A minibinder against an FrmR-family regulator

The binder covers a helical surface on an FrmR-family transcriptional regulator from Actinomycetes, where a hydrophobic patch lies beside a strip of charged side chains. All structures and outcomes here are computed, so read every effect on binding as a prediction.

Target: MAEPESARAALNRLKRARGQLDAVIRMVEEGQDCESTVTQLAAVSKALDRAGFTLISSGLRECLADGVDGEAKEDSLKRLEKVFLSLA

Starting binder: SPEERRRRREEVLAEIEEIKEQIKGVAPAAFDPNLDAETRAENEAILDELRERARRIKEDTADDPGAQMQAEHLGNLIDGLFQMFAIMR

Predicted structure:
Amino acid sequence: MAEPESARAALNRLKRARGQLDAVIRMVEEGQDCESTVTQLAAVSKALDRAGFTLISSGLRECLADGVDGEAKEDSLKRLEKVFLSLA
Amino acid sequence: SPEERRRRREEVLAEIEEIKEQIKGVAPAAFDPNLDAETRAENEAILDELRERARRIKEDTADDPGAQMQAEHLGNLIDGLFQMFAIMR
Repeated sequence: MAEPESARAALNRLKRARGQLDAVIRMVEEGQDCESTVTQLAAVSKALDRAGFTLISSGLRECLADGVDGEAKEDSLKRLEKVFLSLA
Repeated sequence: SPEERRRRREEVLAEIEEIKEQIKGVAPAAFDPNLDAETRAENEAILDELRERARRIKEDTADDPGAQMQAEHLGNLIDGLFQMFAIMR
């Protein structure tokens, strides 16, 4: 259950980002001005970042709540750290 | 002048990279289950300073959408690390 709810939150953020990206694509197709288009693209980028942090946050909460032993927990936290750095 | 604009842009991009490297330097602490409260506070203070620098870059680059996007990204990374610190607390 926790896994489906975590996936749902991230999925909803991704779906929102997709809708925003569709709008940017239409702006480009219509030849709208560069500043307006890039401003909207920046909103998409922000939404994608937040979706990524939602996934990392969900993984982090899972690591801390599940009673996993210290070695397995530290391995999982190291993996989450690497994922965070890949978003940098 | 064109040369002043180019030099200023290069300085901004260099500061963005420096901030990004410092963010990466803080990241291990945000995922460390054994971090003491004093060290956490020190790293969070570093993040506060980096957030202010990124905000200033955004203010100073209103006419440069690329720099704006990069500065916004830095802010998002910093907010993400604060969130990780809060969860680990």

The binder's first and third helices supply most of the contacts. Each mutant is built from and compared with the reference, the best design so far.

The first mutant is F31W+I87M. Binder Phe31, in helix 1, rests against the target's Ile56, Leu80, Glu81 and Phe84, while Ile87, in helix 3, meets Ser57, Leu60 and Arg61. Relative to the reference, this mutant is predicted to bind far worse. Both new residues keep those partners, and Trp31 adds Leu60, but binder residues 24, 27 and 28 lose contacts. The bulky indole may lever helix 1 away, although neither replacement is tested alone.

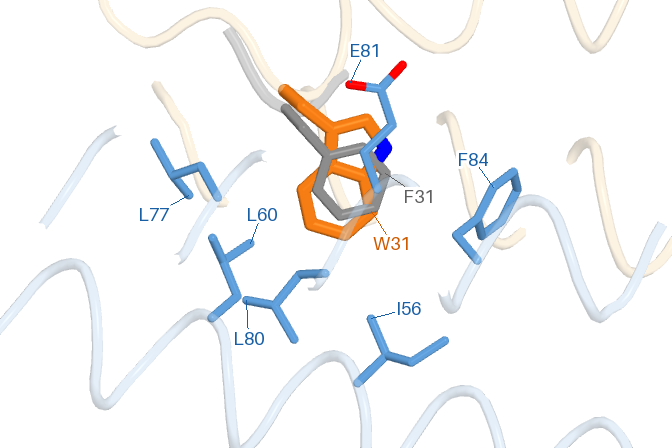
F31W near target Ile56, Leu60, Leu80 and Phe84, with the old side chain gray, the new one orange and target residues blue. Each close-up shows one of several predicted models, with close polar atoms joined by dashes; the discussion ignores those that don't recur across predictions.

Q83E replaces a helix 3 glutamine that hydrogen-bonds to target Ser57. Our model suggests that recognition is essentially unaffected. The glutamate forms a salt bridge with target Arg61 instead, apparently an even exchange of polar interactions.

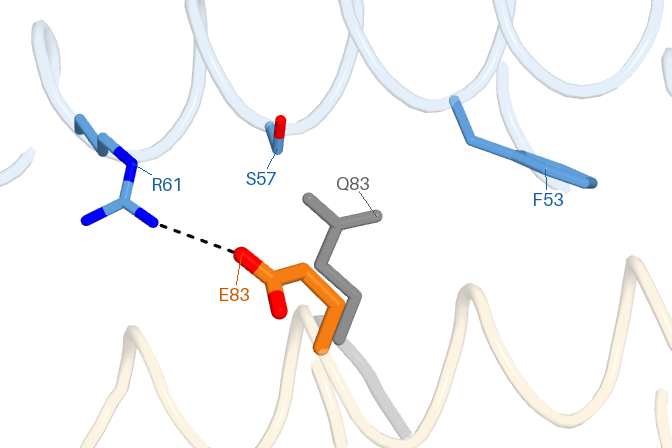
Q83E beside target Phe53, Ser57 and Arg61.

F31L removes the ring lying against target Ile56, Leu80, Glu81 and Phe84. Note that predicted affinity stays about where it is. Leucine gives up Ile56 and Phe84 but reaches Leu60, and binder Ile23 and Met84 now touch Phe84. Neighbors seem to compensate for the smaller hydrophobic residue.

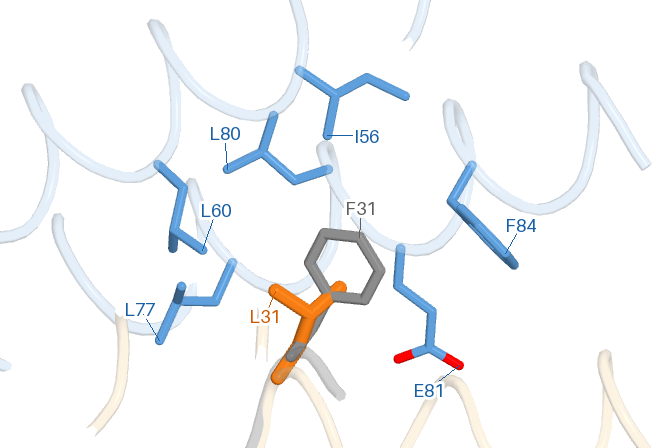
F31L among target Ile56, Leu60, Leu80 and Phe84.

I87S puts a small polar residue where isoleucine meets target Ser57, Leu60 and Arg61. With this on the binder, computed binding is roughly flat. Serine keeps only Leu60, and some contacts elsewhere lapse, but binder Gln83 and Met84 gain target Phe53. The isoleucine's bulk appears dispensable.

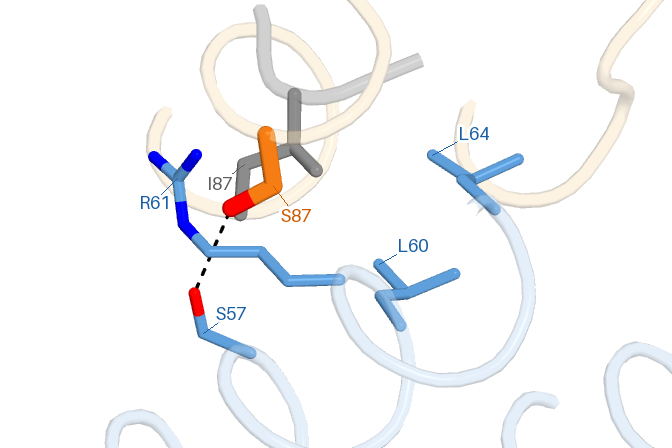
I87S beside target Ser57, Leu60 and Arg61.

F31Y+L77W alters both the ring beside target Ile56 and Phe84 and a helix 3 leucine nestled among target Phe53, Phe84 and Ala88. This mutant is predicted to associate far less readily than the reference. Tyr31 shifts from Ile56 and Phe84 toward the target's Leu60 and Leu77, while Trp77 adds Leu85 and a hydrogen bond to Phe84's backbone. Either a poorly accommodated hydroxyl or an oversized indole could outweigh those gains.

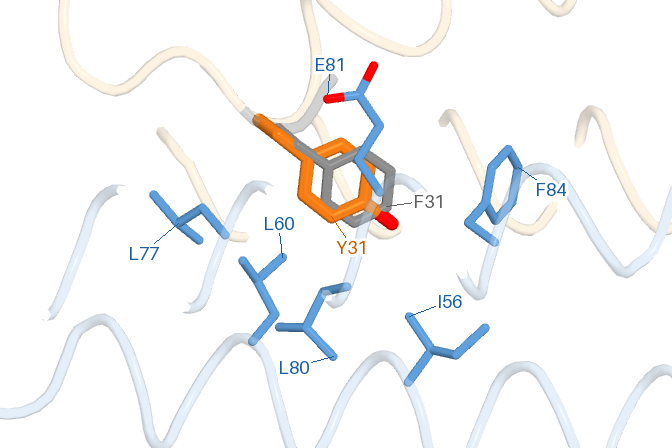
F31Y among target Ile56, Leu60, Leu77 and Phe84.

A27L enlarges a helix 1 alanine that touches target Phe84. The mutant is expected to bind about as well as the reference. Leucine also reaches Glu81 and Leu85, but binder Lys24 loses target Ala88 and binder Leu77 loses Phe84, so gains and losses may cancel.

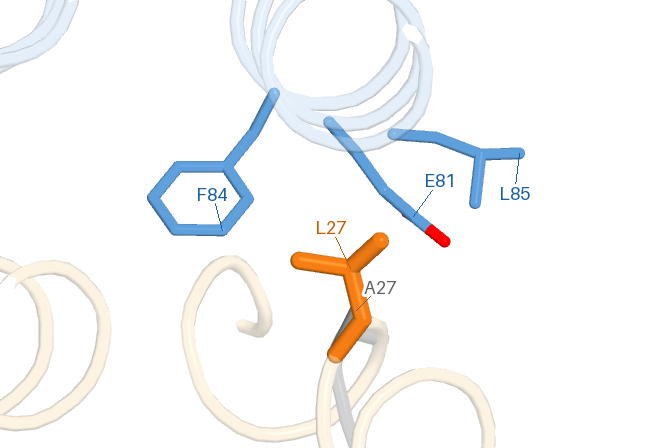
A27L against target Glu81, Phe84 and Leu85.

L77Y+L81P replaces two helix 3 leucines, both touching target Phe84 and the first also Phe53 and Ala88. Our model suggests that the pair greatly hinders recognition. Tyr77 adds target Leu87 and a hydrogen bond to Phe84's backbone, and Pro81 still touches Phe84, but helix 1 loses contacts. Proline lacks the amide hydrogen a helix needs and may distort it, though crowding by tyrosine is also plausible.

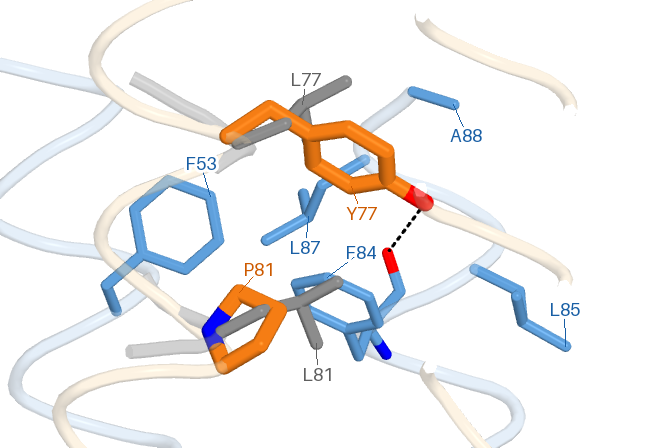
L77Y+L81P near target Phe53, Phe84, Leu87 and Ala88.

M84Y replaces a helix 3 methionine lying against target Ile56 and Leu60. Here predicted affinity improves, and the mutant becomes the reference. Tyrosine keeps both partners, adds Ser57 and Phe84, and hydrogen-bonds to the backbone of target Phe53. The ring probably fills the hydrophobic patch more completely while its hydroxyl finds a partner. Nearby, binder Asn76 switches its hydrogen bond from target Asp49 to Arg50.

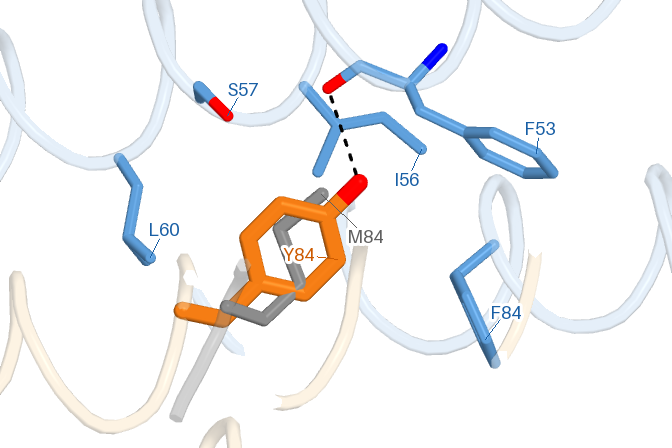
M84Y among target Phe53, Ile56, Ser57, Leu60 and Phe84.

P33M+I87V changes a loop proline touching the target's Glu74 and Leu77, and the isoleucine beside Ser57, Leu60 and Arg61. Computed binding is about level with the reference. Met33 trades Glu74 for Lys73, and Val87 loses Ser57, which binder Gln83 now leans against. Both positions seem tolerant, unless their effects cancel.

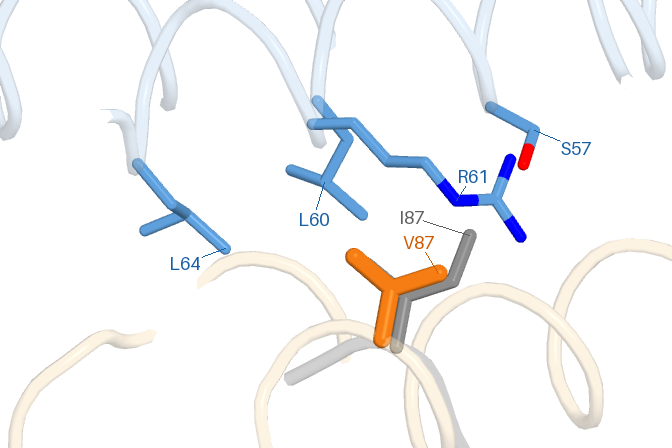
I87V beside target Ser57, Leu60 and Arg61.

M69I replaces a helix 3 methionine that touches target Ala42. The mutant is expected to associate about as readily as the reference. Isoleucine contacts target Lys46 instead, probably swapping one modest contact for another.

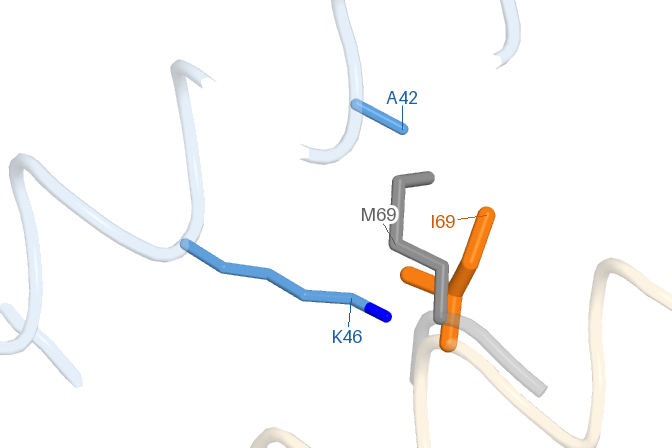
M69I near target Ala42 and Lys46.

A27L returns, now alongside Tyr84, again replacing the alanine against target Phe84. Relative to this reference, it is predicted to bind worse. Leucine reaches Glu81, Phe84 and Leu85 as before, but binder Ile23 loses Phe84 and Pro28 loses Glu81. With tyrosine also against target Phe84, there may be less room to adjust. A neutral replacement need not stay neutral in another background.

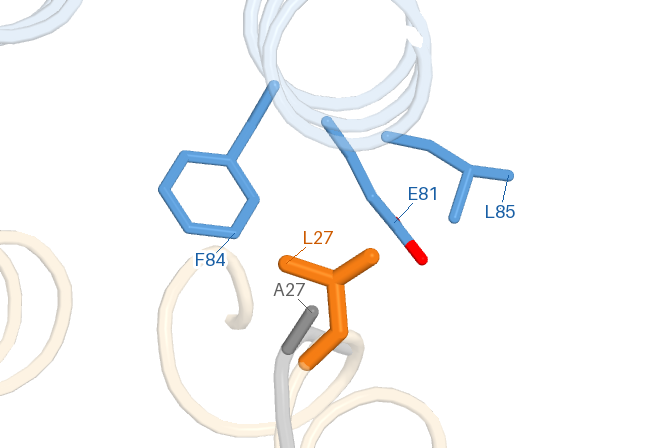
A27L against target Glu81, Phe84 and Leu85.

E72I+Q83F makes two polar helix 3 residues hydrophobic. Glu72 forms salt bridges with target Lys46 and Arg50, and Gln83 hydrogen-bonds to Ser57. Our model suggests that recognition suffers severely. No reliable bound arrangement emerges, so new contacts cannot be described. Neither new side chain can make those polar interactions, a plausible cause, but the blame cannot be divided.

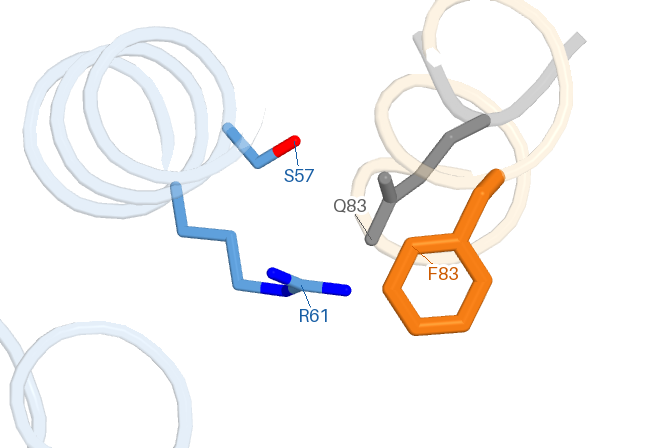
Q83F, laid onto the reference's pose, near target Ser57 and Arg61.

E72D+L77M shortens the acid paired with target Lys46 and Arg50 and replaces the leucine among Phe53, Phe84 and Ala88. Note that predicted affinity rises, and both replacements join the reference. Asp72 keeps only the Lys46 salt bridge, and Met77 keeps all three partners. Binder His73 gains Phe53 and Ala88, and Asn76 regains its hydrogen bond to Asp49. A shorter acid and a flexible methionine may let helix 3 settle better, but neither earns the credit alone.

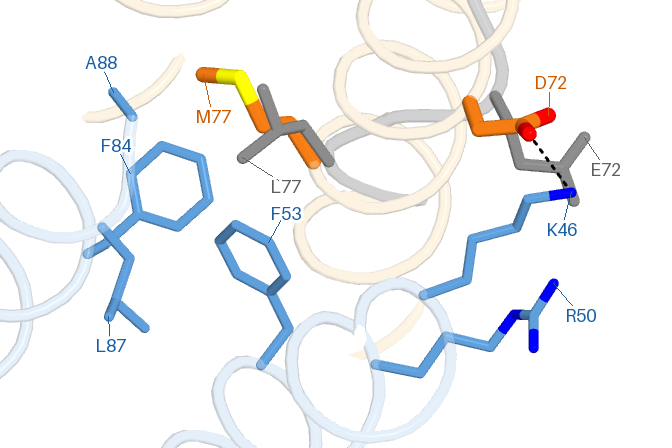
L77M and E72D near target Lys46, Arg50, Phe53 and Phe84.

P65L replaces a proline early in helix 3 that makes no consistent target contact in the reference. Computed binding goes up, and this mutant becomes the reference. Leucine only grazes target Val38 and Ala42, while binder Asn76 gains a hydrogen bond to the backbone of Lys46. Such light contact hardly explains the gain, and a subtle shift of the helix may contribute.

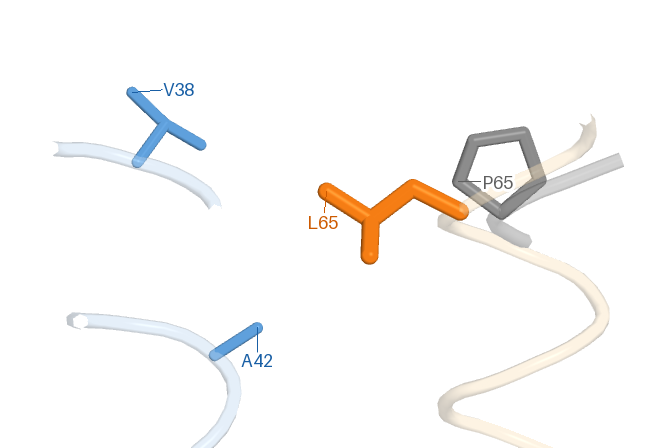
P65L near target Val38 and Ala42.

N76R replaces a helix 3 asparagine that hydrogen-bonds to target Asp49, Arg50 and the Lys46 backbone, and touches Phe53. The mutant is predicted to associate much less readily. Arginine forms a salt bridge with Asp49, but the hydrogen-bond network disappears, and binder Lys20 and Lys24 lose target Ala88. A long cation probably fits poorly beside the positive Lys46 and Arg50.

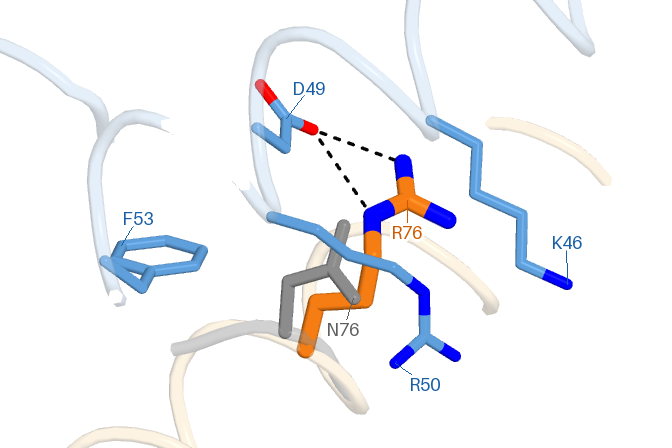
N76R among target Lys46, Asp49, Arg50 and Phe53.

L65A trims the leucine that brushes target Val38 and Ala42. The mutant is predicted to bind worse than the reference. Alanine makes no lasting contact. Since both proline and alanine trail leucine, side-chain reach may matter more here than simply removing proline.

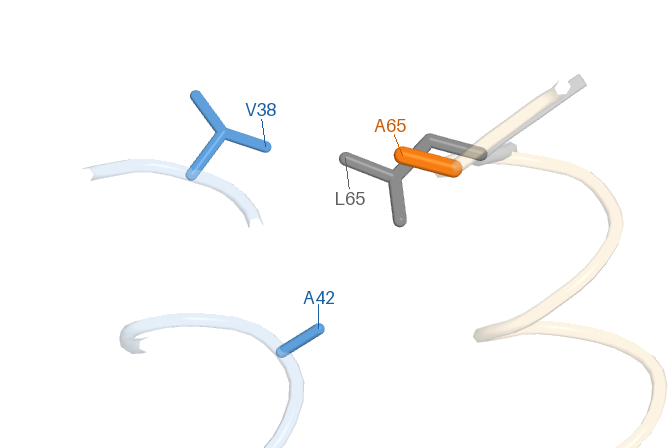
L65A near target Val38 and Ala42.

The best design carries P65L+E72D+L77M+M84Y. It is predicted to bind far better than the start, with a confidently modeled interface.

Final binder: SPEERRRRREEVLAEIEEIKEQIKGVAPAAFDPNLDAETRAENEAILDELRERARRIKEDTADDLGAQMQADHLGNMIDGLFQYFAIMR

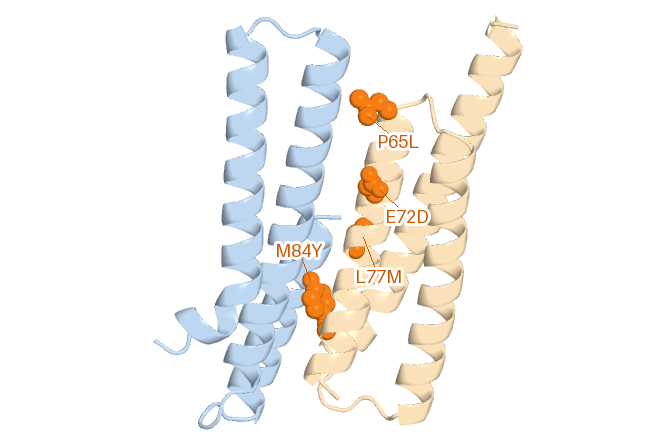
The final complex, with the target pale blue, the binder pale orange and side chains that differ from the start as orange spheres.

The predictions favor a closely fitted hydrophobic core over the target's Phe53, Ile56, Leu60 and Phe84. On the binder, that means tyrosine at 84, phenylalanine at 31 (leucine also serves in the starting background), methionine at 77, leucine at 81 and a small alanine at 27. Toward the target's Lys46, Asp49 and Arg50, they favor compact polar residues: Asp72, tested only together with Met77, and the hydrogen-bonding His73 and Asn76. Leucine is preferred at binder position 65, while 33, 69 and 87 appear more forgiving, and 83 accepts glutamine or glutamate.

They disfavor arginine at binder position 76 and leucine at 27 once Tyr84 is present. Larger aromatics at 31 or 77, proline at 81 and hydrophobic residues at 72 and 83 also look risky, though that evidence comes only from double mutants. On this surface, an added contact or salt bridge does not by itself improve predicted binding, so check what the neighbors lose.